# An antibody Fv against a Paenibacillus acyl carrier protein

The surface that this antibody Fv covers on its target, an acyl carrier protein from Paenibacillus, is mostly helical, with adjoining loops. It mixes aliphatic and aromatic side chains with serines and acidic residues.

Target sequence: MLLMDVKKELGEVLSNGLASTQIQEELHDDTSLLRDIGLDSVQLIELVVAIEQRFGVAVFDDDLSPDLFDKYDRLCNYILNKVNAR

Starting Fv: VH: EVQLEESGGGLVTPGGSLRLSCAASGYTSFLPIESWVRQTPEKRLEWVAFIINFGNTKSYPDTVKGRFTISRDDAKNTLYLQMSSLQSEDTAMYYCTRYSRRQSLYWGRGTTLTVSS VL: QAVVTQESALTTSPGETVTLTCRSSTGAGVKPSLVNWVQEKPDHLFTGLIGAANNRRAGVPVRFSGSLIGGKAALTITGAQTEDEAIYFCALFYSGVLVFGGGTKLTVL

This is the structural model for those sequences.
Amino acid sequence: MLLMDVKKELGEVLSNGLASTQIQEELHDDTSLLRDIGLDSVQLIELVVAIEQRFGVAVFDDDLSPDLFDKYDRLCNYILNKVNAR
Amino acid sequence: EVQLEESGGGLVTPGGSLRLSCAASGYTSFLPIESWVRQTPEKRLEWVAFIINFGNTKSYPDTVKGRFTISRDDAKNTLYLQMSSLQSEDTAMYYCTRYSRRQSLYWGRGTTLTVSS
Amino acid sequence: QAVVTQESALTTSPGETVTLTCRSSTGAGVKPSLVNWVQEKPDHLFTGLIGAANNRRAGVPVRFSGSLIGGKAALTITGAQTEDEAIYFCALFYSGVLVFGGGTKLTVL
Repeated sequence: MLLMDVKKELGEVLSNGLASTQIQEELHDDTSLLRDIGLDSVQLIELVVAIEQRFGVAVFDDDLSPDLFDKYDRLCNYILNKVNAR
Repeated sequence: EVQLEESGGGLVTPGGSLRLSCAASGYTSFLPIESWVRQTPEKRLEWVAFIINFGNTKSYPDTVKGRFTISRDDAKNTLYLQMSSLQSEDTAMYYCTRYSRRQSLYWGRGTTLTVSS
Repeated sequence: QAVVTQESALTTSPGETVTLTCRSSTGAGVKPSLVNWVQEKPDHLFTGLIGAANNRRAGVPVRFSGSLIGGKAALTITGAQTEDEAIYFCALFYSGVLVFGGGTKLTVL
């Protein structure tokens, strides 16, 4: 799986019930899910579950930090690394 | 293991004020939801405050809004509940909780608040 | 405000399988990501059992499992034991609120 595939699929996860349907137009590598998109803690929990289901990976609580959600590229690379380590 | 210890409860007359504290020890990770929950004498659990988005969003039920304030000191890993204009129906055991998706809710042992003349 | 409904009481016997349910008044069912189960034992001892509908907390016996059945959240105890006698609450996180059910008192005879 390529990074661009992860970016596309994560964008679909976000647009499908977590944020506005137009969110993919707002997603750039430096987009902060916390500041720019404004996901709250409940939405972040829903996002983590959706990531696990969509990508078939396990997200551990110790991996979660504000820095992980502060840049879209960082979150996508985290997911890519989890997928490739399977 | 995360352990939570509440303190600051006691006996207060109606209209009084009190601050509860919750010290956390052990493992701490990104915890997007921290809250105060009370158990009434009737054994009902009632949420009274929570704090999310790294402290940016605070939420309260109408029964305590304007009287209770949740806050956090990240350096001390401590959660607070400032209570004012206390009423007899605020009498309860107060618990702090922290939410982890994989570990569910962490609970303290609670601290008792009694509001009585 | 959402109302969370649980059975008020259930009775089972050692070795039996028992299922506790949790339903939200919103009518759309419960979101699995936001469902939690909590056990209260004597002396006000609260323990989180299940997070995100089906994630068993480390150290919780494997006989406890969480699921969604017919739009309700369920806590199943497979092979109940006498020490499982307790009050069980479900808790639902919604954006801006946390709602508890009334609790189910489980008696194991």

All structures and outcomes here come from computation, and none has been measured. Binder residues carry the prefix VH or VL, and numbering runs sequentially along each chain rather than following an antibody scheme. Each variant is compared with the parent sequence, meaning the best design up to that point. The starting Fv has no reliably predicted position on the target.

## 1. VL Y94D

VL Y94D, in CDR-L3, scores level with the parent sequence. An aromatic ring gives way to a short acidic side chain, but neither version docks convincingly, so no contact can be assigned to either. The tyrosine stays.

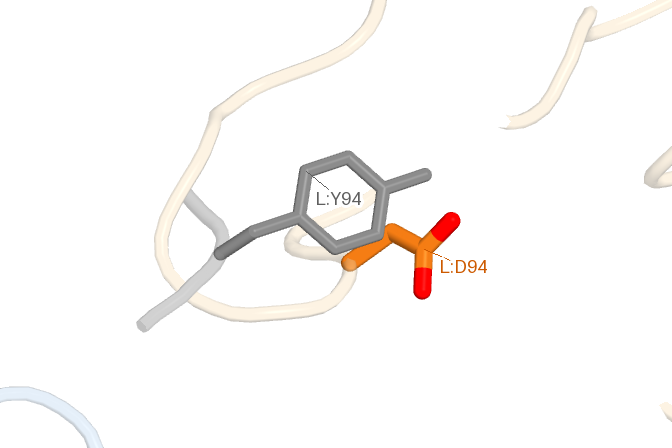
VL Y94D, with no target residue near enough to draw; close-ups show the old side chain in gray, the new in orange and target residues in blue. The close-ups each come from a single predicted structure, whose polar contacts are dashed; the text follows the consensus of the predictions, so the two can differ.

## 2. VH N53R

With VH N53R in CDR-H2, the score is essentially unchanged. A long, positive side chain could in principle pair with the target's acidic residues, but the model still finds no settled binding mode. The substitution is dropped.

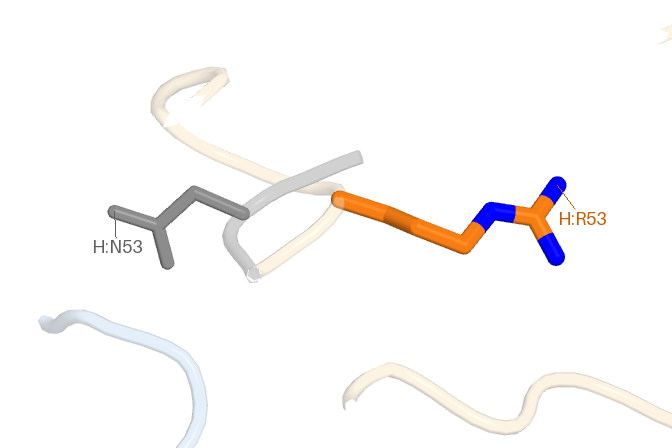
VH N53R, with the old binder laid onto the new pose and no target residue within drawing range.

## 3. VH F54L

The neighboring substitution VH F54L ties with the parent sequence. Leucine keeps this CDR-H2 position hydrophobic while removing the ring. Placement on the target remains uncertain, and the leucine is not kept.

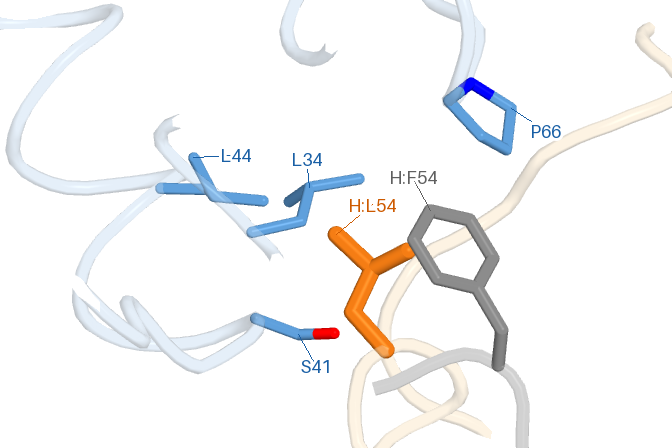
VH F54L beside target L34, S41, L44 and P66.

## 4. VH N53H

VH N53H scores neither above nor below the parent sequence. Histidine can donate and accept hydrogen bonds, as asparagine does, using a bulkier ring. No dependable interface appears, and asparagine remains.

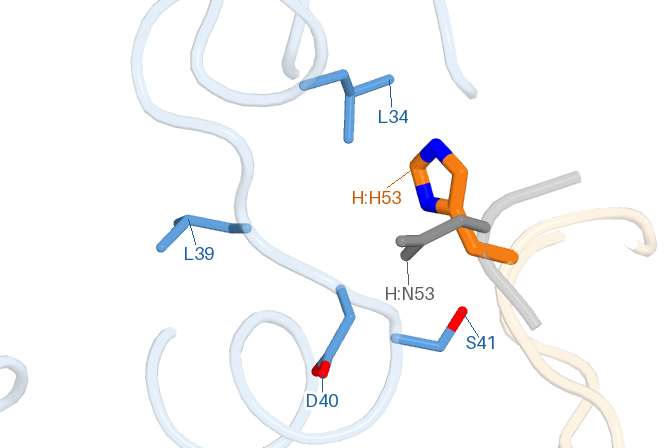
VH N53H with target L34, L39, D40 and S41.

## 5. VH Y27F

In CDR-H1, VH Y27F makes no real difference to the score. It removes only a hydroxyl group, and with both complexes poorly defined, that group's role cannot be judged. The parent sequence stands.

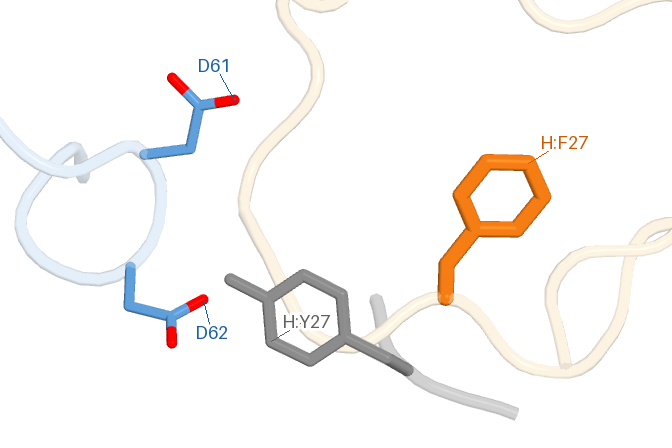
VH Y27F near target D61 and D62.

## 6. VH N53Q

VH N53Q comes out even with the parent sequence and is set aside. Glutamine carries the same amide one carbon farther out. In this background, added charge, a ring and extra reach at this position all leave the pose unresolved.

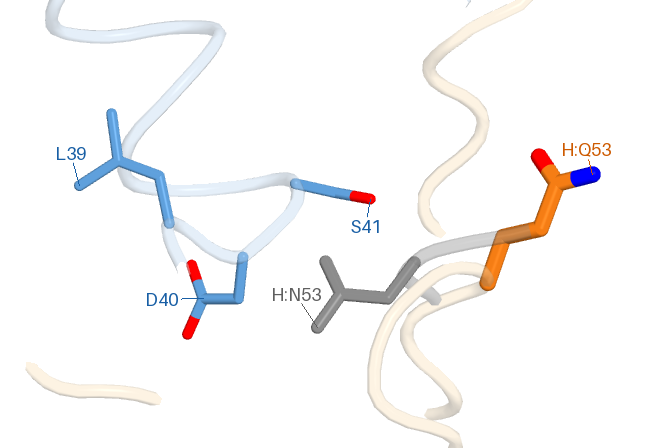
VH N53Q alongside target L39, D40 and S41.

## 7. VL L34N

VL L34N, in CDR-L1, is inferior by the score. A polar amide replaces a hydrophobic side chain, which might cost packing within the Fv or against the target. That is only an inference, since neither structure offers trustworthy contacts. Leucine is retained.

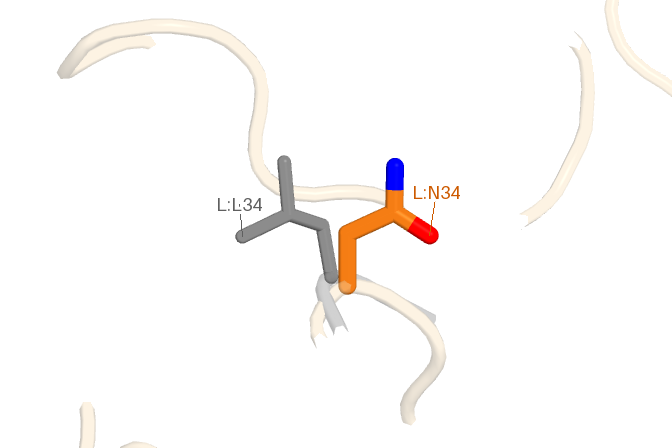
VL L34N, with the old binder superposed on the new pose and no target residue close enough to show.

## 8. VH R101K

The CDR-H3 substitution VH R101K leaves the score about where it was. Lysine preserves the positive charge but has fewer ways to hydrogen bond than arginine. Without a firm pose, the tie says little about which suits the target, and arginine stays.

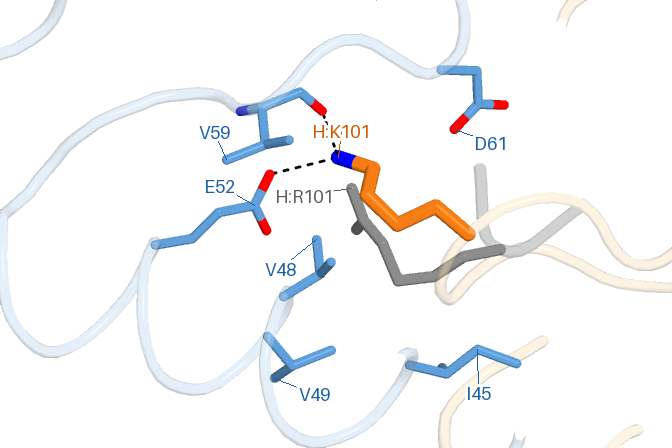
VH R101K among target I45, V48, V49, E52, V59 and D61.

## 9. VH Y99T

VH Y99T, also in CDR-H3, scores on a par with the parent sequence and is not adopted. Threonine offers far less surface than tyrosine. Both designs dock uncertainly, so the result does not show that the ring is dispensable in a formed interface.

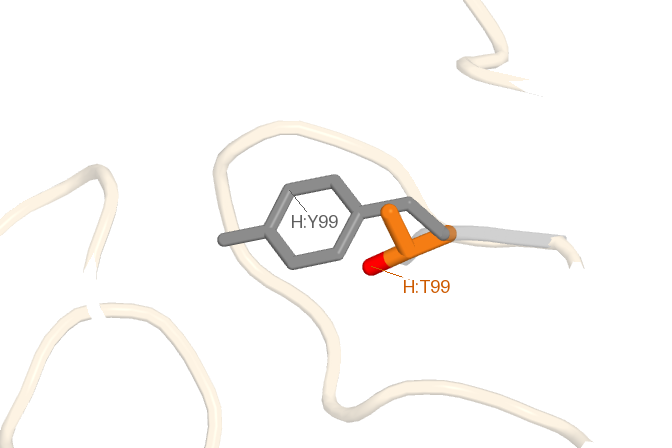
VH Y99T, with the old binder overlaid on the new pose and no target residue near enough to appear.

## 10. VH S29K and VH F54V

Together, VH S29K and VH F54V score much the same as the parent sequence. One adds a positive charge to CDR-H1, and the other puts a small, branched hydrophobe in CDR-H2. The complex remains ill defined, and the pair could be individually neutral or could offset each other. Neither is carried forward from this variant.

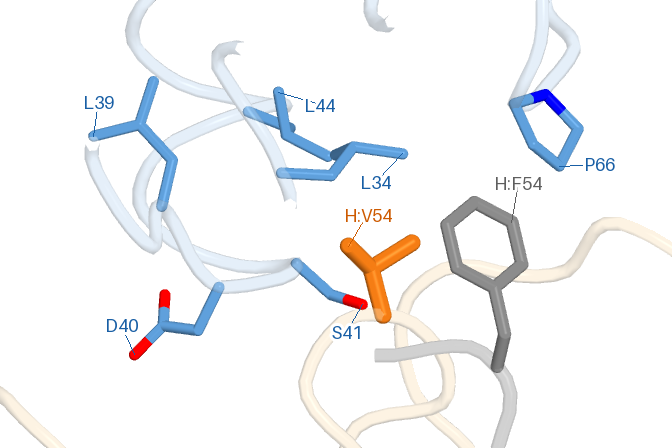
VH F54V with target L34, L39, D40, S41, L44 and P66.

## 11. VL S33Y and VL L34H

The CDR-L1 pair VL S33Y and VL L34H scores below the parent sequence and is discarded. Rings now occupy adjacent positions, with no credible pose before or after to explain the drop. Both variants that replace VL L34 with something more polar lose ground, which suggests that the leucine is useful, although here the tyrosine may share the blame.

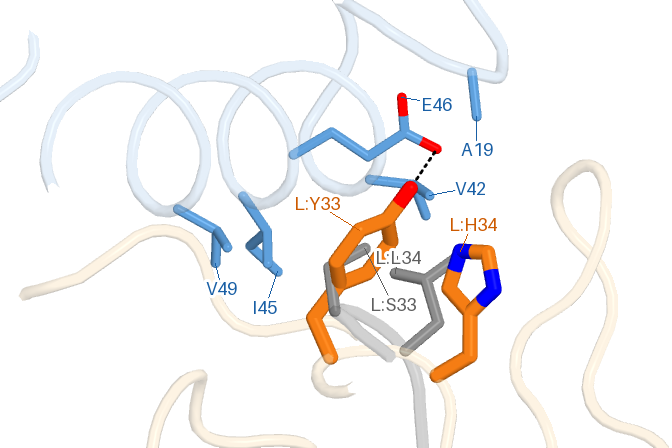
VL S33Y and VL L34H with target A19, V42, I45, E46 and V49.

## 12. VH F54V and VL K31N

Combining VH F54V with VL K31N gives a variant that is superior by the score. Where the parent had no settled pose, there is now a readable interface. VH V54 rests against target L34, S41 and L44, and its backbone hydrogen bonds to S41. In CDR-L1, VL N31 hydrogen bonds to target E46.

A compact valine plausibly fits the hydrophobic patch while letting the loop backbone approach the serine, and an amide is a reasonable partner for glutamate. However, the valine brought no gain when paired with VH S29K, and VL K31N is never tested alone, so the credit belongs to the pair. Both substitutions enter the parent sequence.

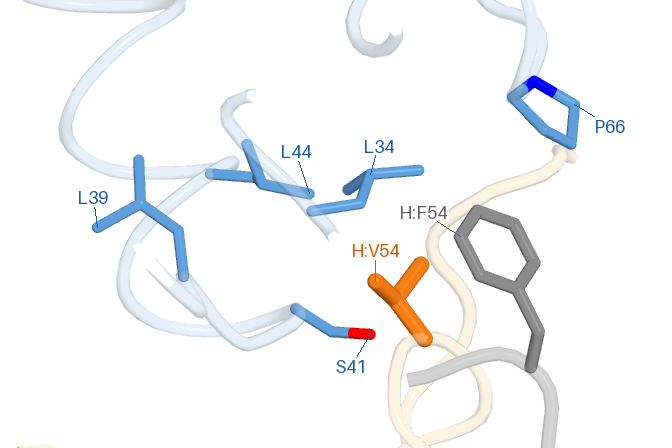
VH F54V beside target L34, L39, S41, L44 and P66.

## 13. VH I52T

VH I52T, in CDR-H2, scores far above the parent sequence. Isoleucine lay against target D40 and S41, whereas threonine touches only S41. The rest of the loop engages more closely: VH F50 now packs against target V42, the VH N53 backbone hydrogen bonds to S41, and VH V54 forms a main-chain to main-chain hydrogen bond with that same serine.

Threonine keeps the branched shape of isoleucine but is smaller and more polar, which probably lets CDR-H2 seat better at this polar spot. The gain comes despite losses in CDR-H3. VH R101 leaves target I45, and VH R102 gives up its salt bridge to E52 and its hydrogen bond to the V59 backbone. The threonine is carried forward.

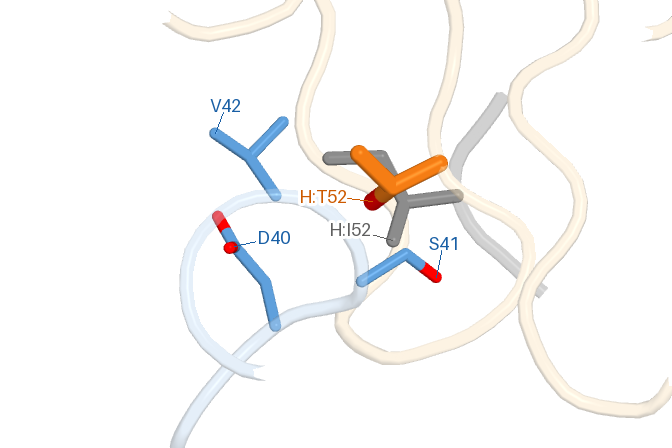
VH I52T next to target D40, S41 and V42.

## 14. VH P32Y

By the score, VH P32Y in CDR-H1 is superior to the parent sequence. Proline and tyrosine each only graze target S41, so direct contact does not explain the result. The additions are in CDR-H2, where VH N53 gains a further hydrogen bond to S41 and VH T57 settles against target D40.

Replacing proline frees the backbone and restores its amide hydrogen, which may let the neighboring loops adjust. The tyrosine joins the parent sequence.

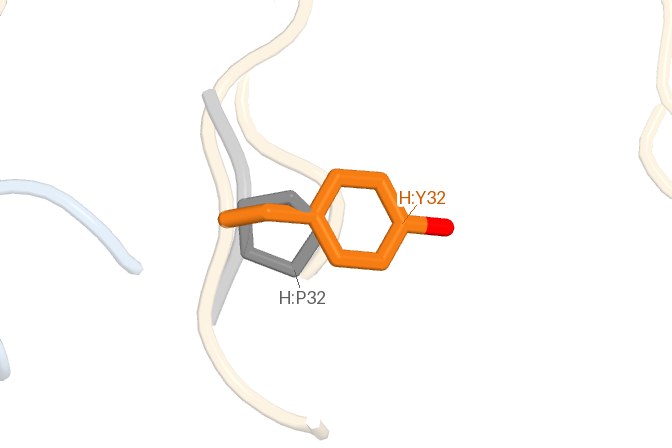
VH P32Y, with no target residue close enough to be drawn.

## 15. VH T52H and VH Y99L

The pair VH T52H and VH Y99L scores far below the parent sequence. Histidine touches more of the target than threonine did, hydrogen bonding to D40 and lying against D40, S41 and V42. Leucine, however, makes no lasting contact where VH Y99 packed against target I45.

CDR-H1 also loosens: VH S29 leaves target D61, VH L31 leaves L64, and VH I33 leaves I45. A new hydrogen bond from the VH Y32 backbone to S41, and VH R101 packing against target I45 and V48, do not compensate. A larger residue at VH 52 may shift the Fv, the missing tyrosine may uncover I45, or both. The effects cannot be separated, and both substitutions are rejected.

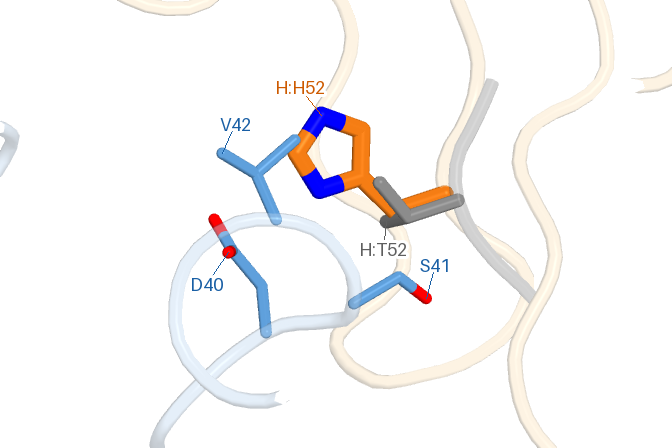
VH T52H with target D40, S41 and V42.

## 16. VH L105M

VH L105M, in CDR-H3, is inferior by the score. Neither leucine nor methionine holds a steady contact with the target, so the effect is presumably indirect, perhaps because the more flexible methionine supports the loop differently.

VH S100 loses its hydrogen bond to target D61, VH R102 comes away from F60, and VH S29 leaves D61. As in variant 15, the VH Y32 backbone bonds to S41 and VH R101 packs against target I45 and V48, again without a net benefit. Leucine stays.

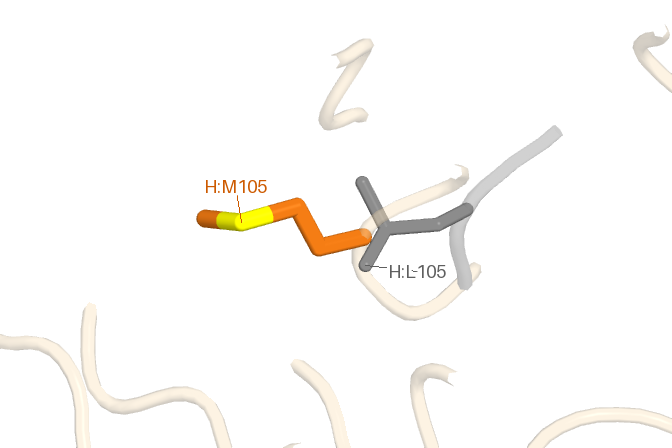
VH L105M, with no target residue within drawing distance.

## The resulting design

The best design is variant 14, which carries VH P32Y, VH I52T, VH F54V and VL K31N. It scores far above the starting Fv, and its interface is predicted with confidence.

Final Fv: VH: EVQLEESGGGLVTPGGSLRLSCAASGYTSFLYIESWVRQTPEKRLEWVAFITNVGNTKSYPDTVKGRFTISRDDAKNTLYLQMSSLQSEDTAMYYCTRYSRRQSLYWGRGTTLTVSS VL: QAVVTQESALTTSPGETVTLTCRSSTGAGVNPSLVNWVQEKPDHLFTGLIGAANNRRAGVPVRFSGSLIGGKAALTITGAQTEDEAIYFCALFYSGVLVFGGGTKLTVL

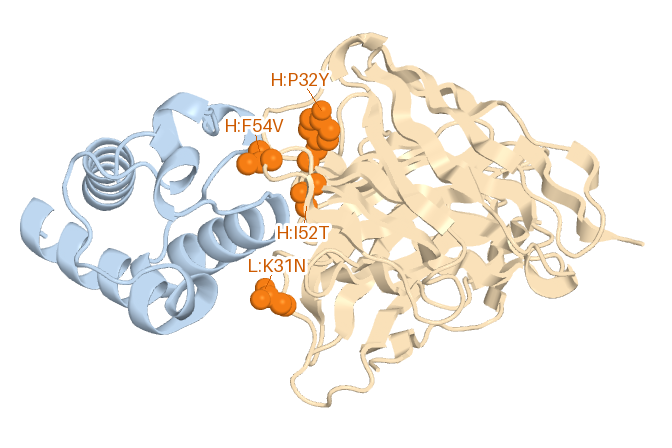
The whole final complex, with the target in pale blue, the binder in pale orange and side chains that differ from the start as orange spheres.

## What this target wants from a binder

The predictions favor a CDR-H2 that sits close to target D40, S41 and V42. The best-supported choice is a small, polar threonine at VH 52. Around it, VH N53 and the backbone of the compact VH V54 hydrogen bond to S41, VH T57 hydrogen bonds to D40, and the ring of VH F50 covers V42. Tyrosine is favored over proline at VH 32, apparently for indirect reasons.

The target's nonpolar surface takes aliphatic and aromatic partners in the model. Target I45 is covered by VH L31, VH I33, VH Y99 and VL F93. VH F30 lies against target L64, S65, P66 and F69, while VL S33 and VL L34 meet V49.

The acidic residues take hydroxyl groups and arginine. VH S100 and the VH R102 backbone hydrogen bond to target D61. VH R101 forms a salt bridge with E52 and bonds to the V59 backbone, and VL S33 also hydrogen bonds to E52. Target E46 pairs with VL S95; the bond from VL N31 seen in variant 12 is not among the final contacts. Most of these roles are read from the final model and are not tested by substitution in a settled pose.

The predictions disfavor returning to isoleucine at VH 52, combining histidine there with leucine at VH 99, placing methionine at VH 105 and, more tentatively, putting polar residues at VL 34. Both lower-scoring variants of the final design lose contact with target D61, so a new local contact is worth pursuing only if CDR-H1 and CDR-H3 keep their predicted hold.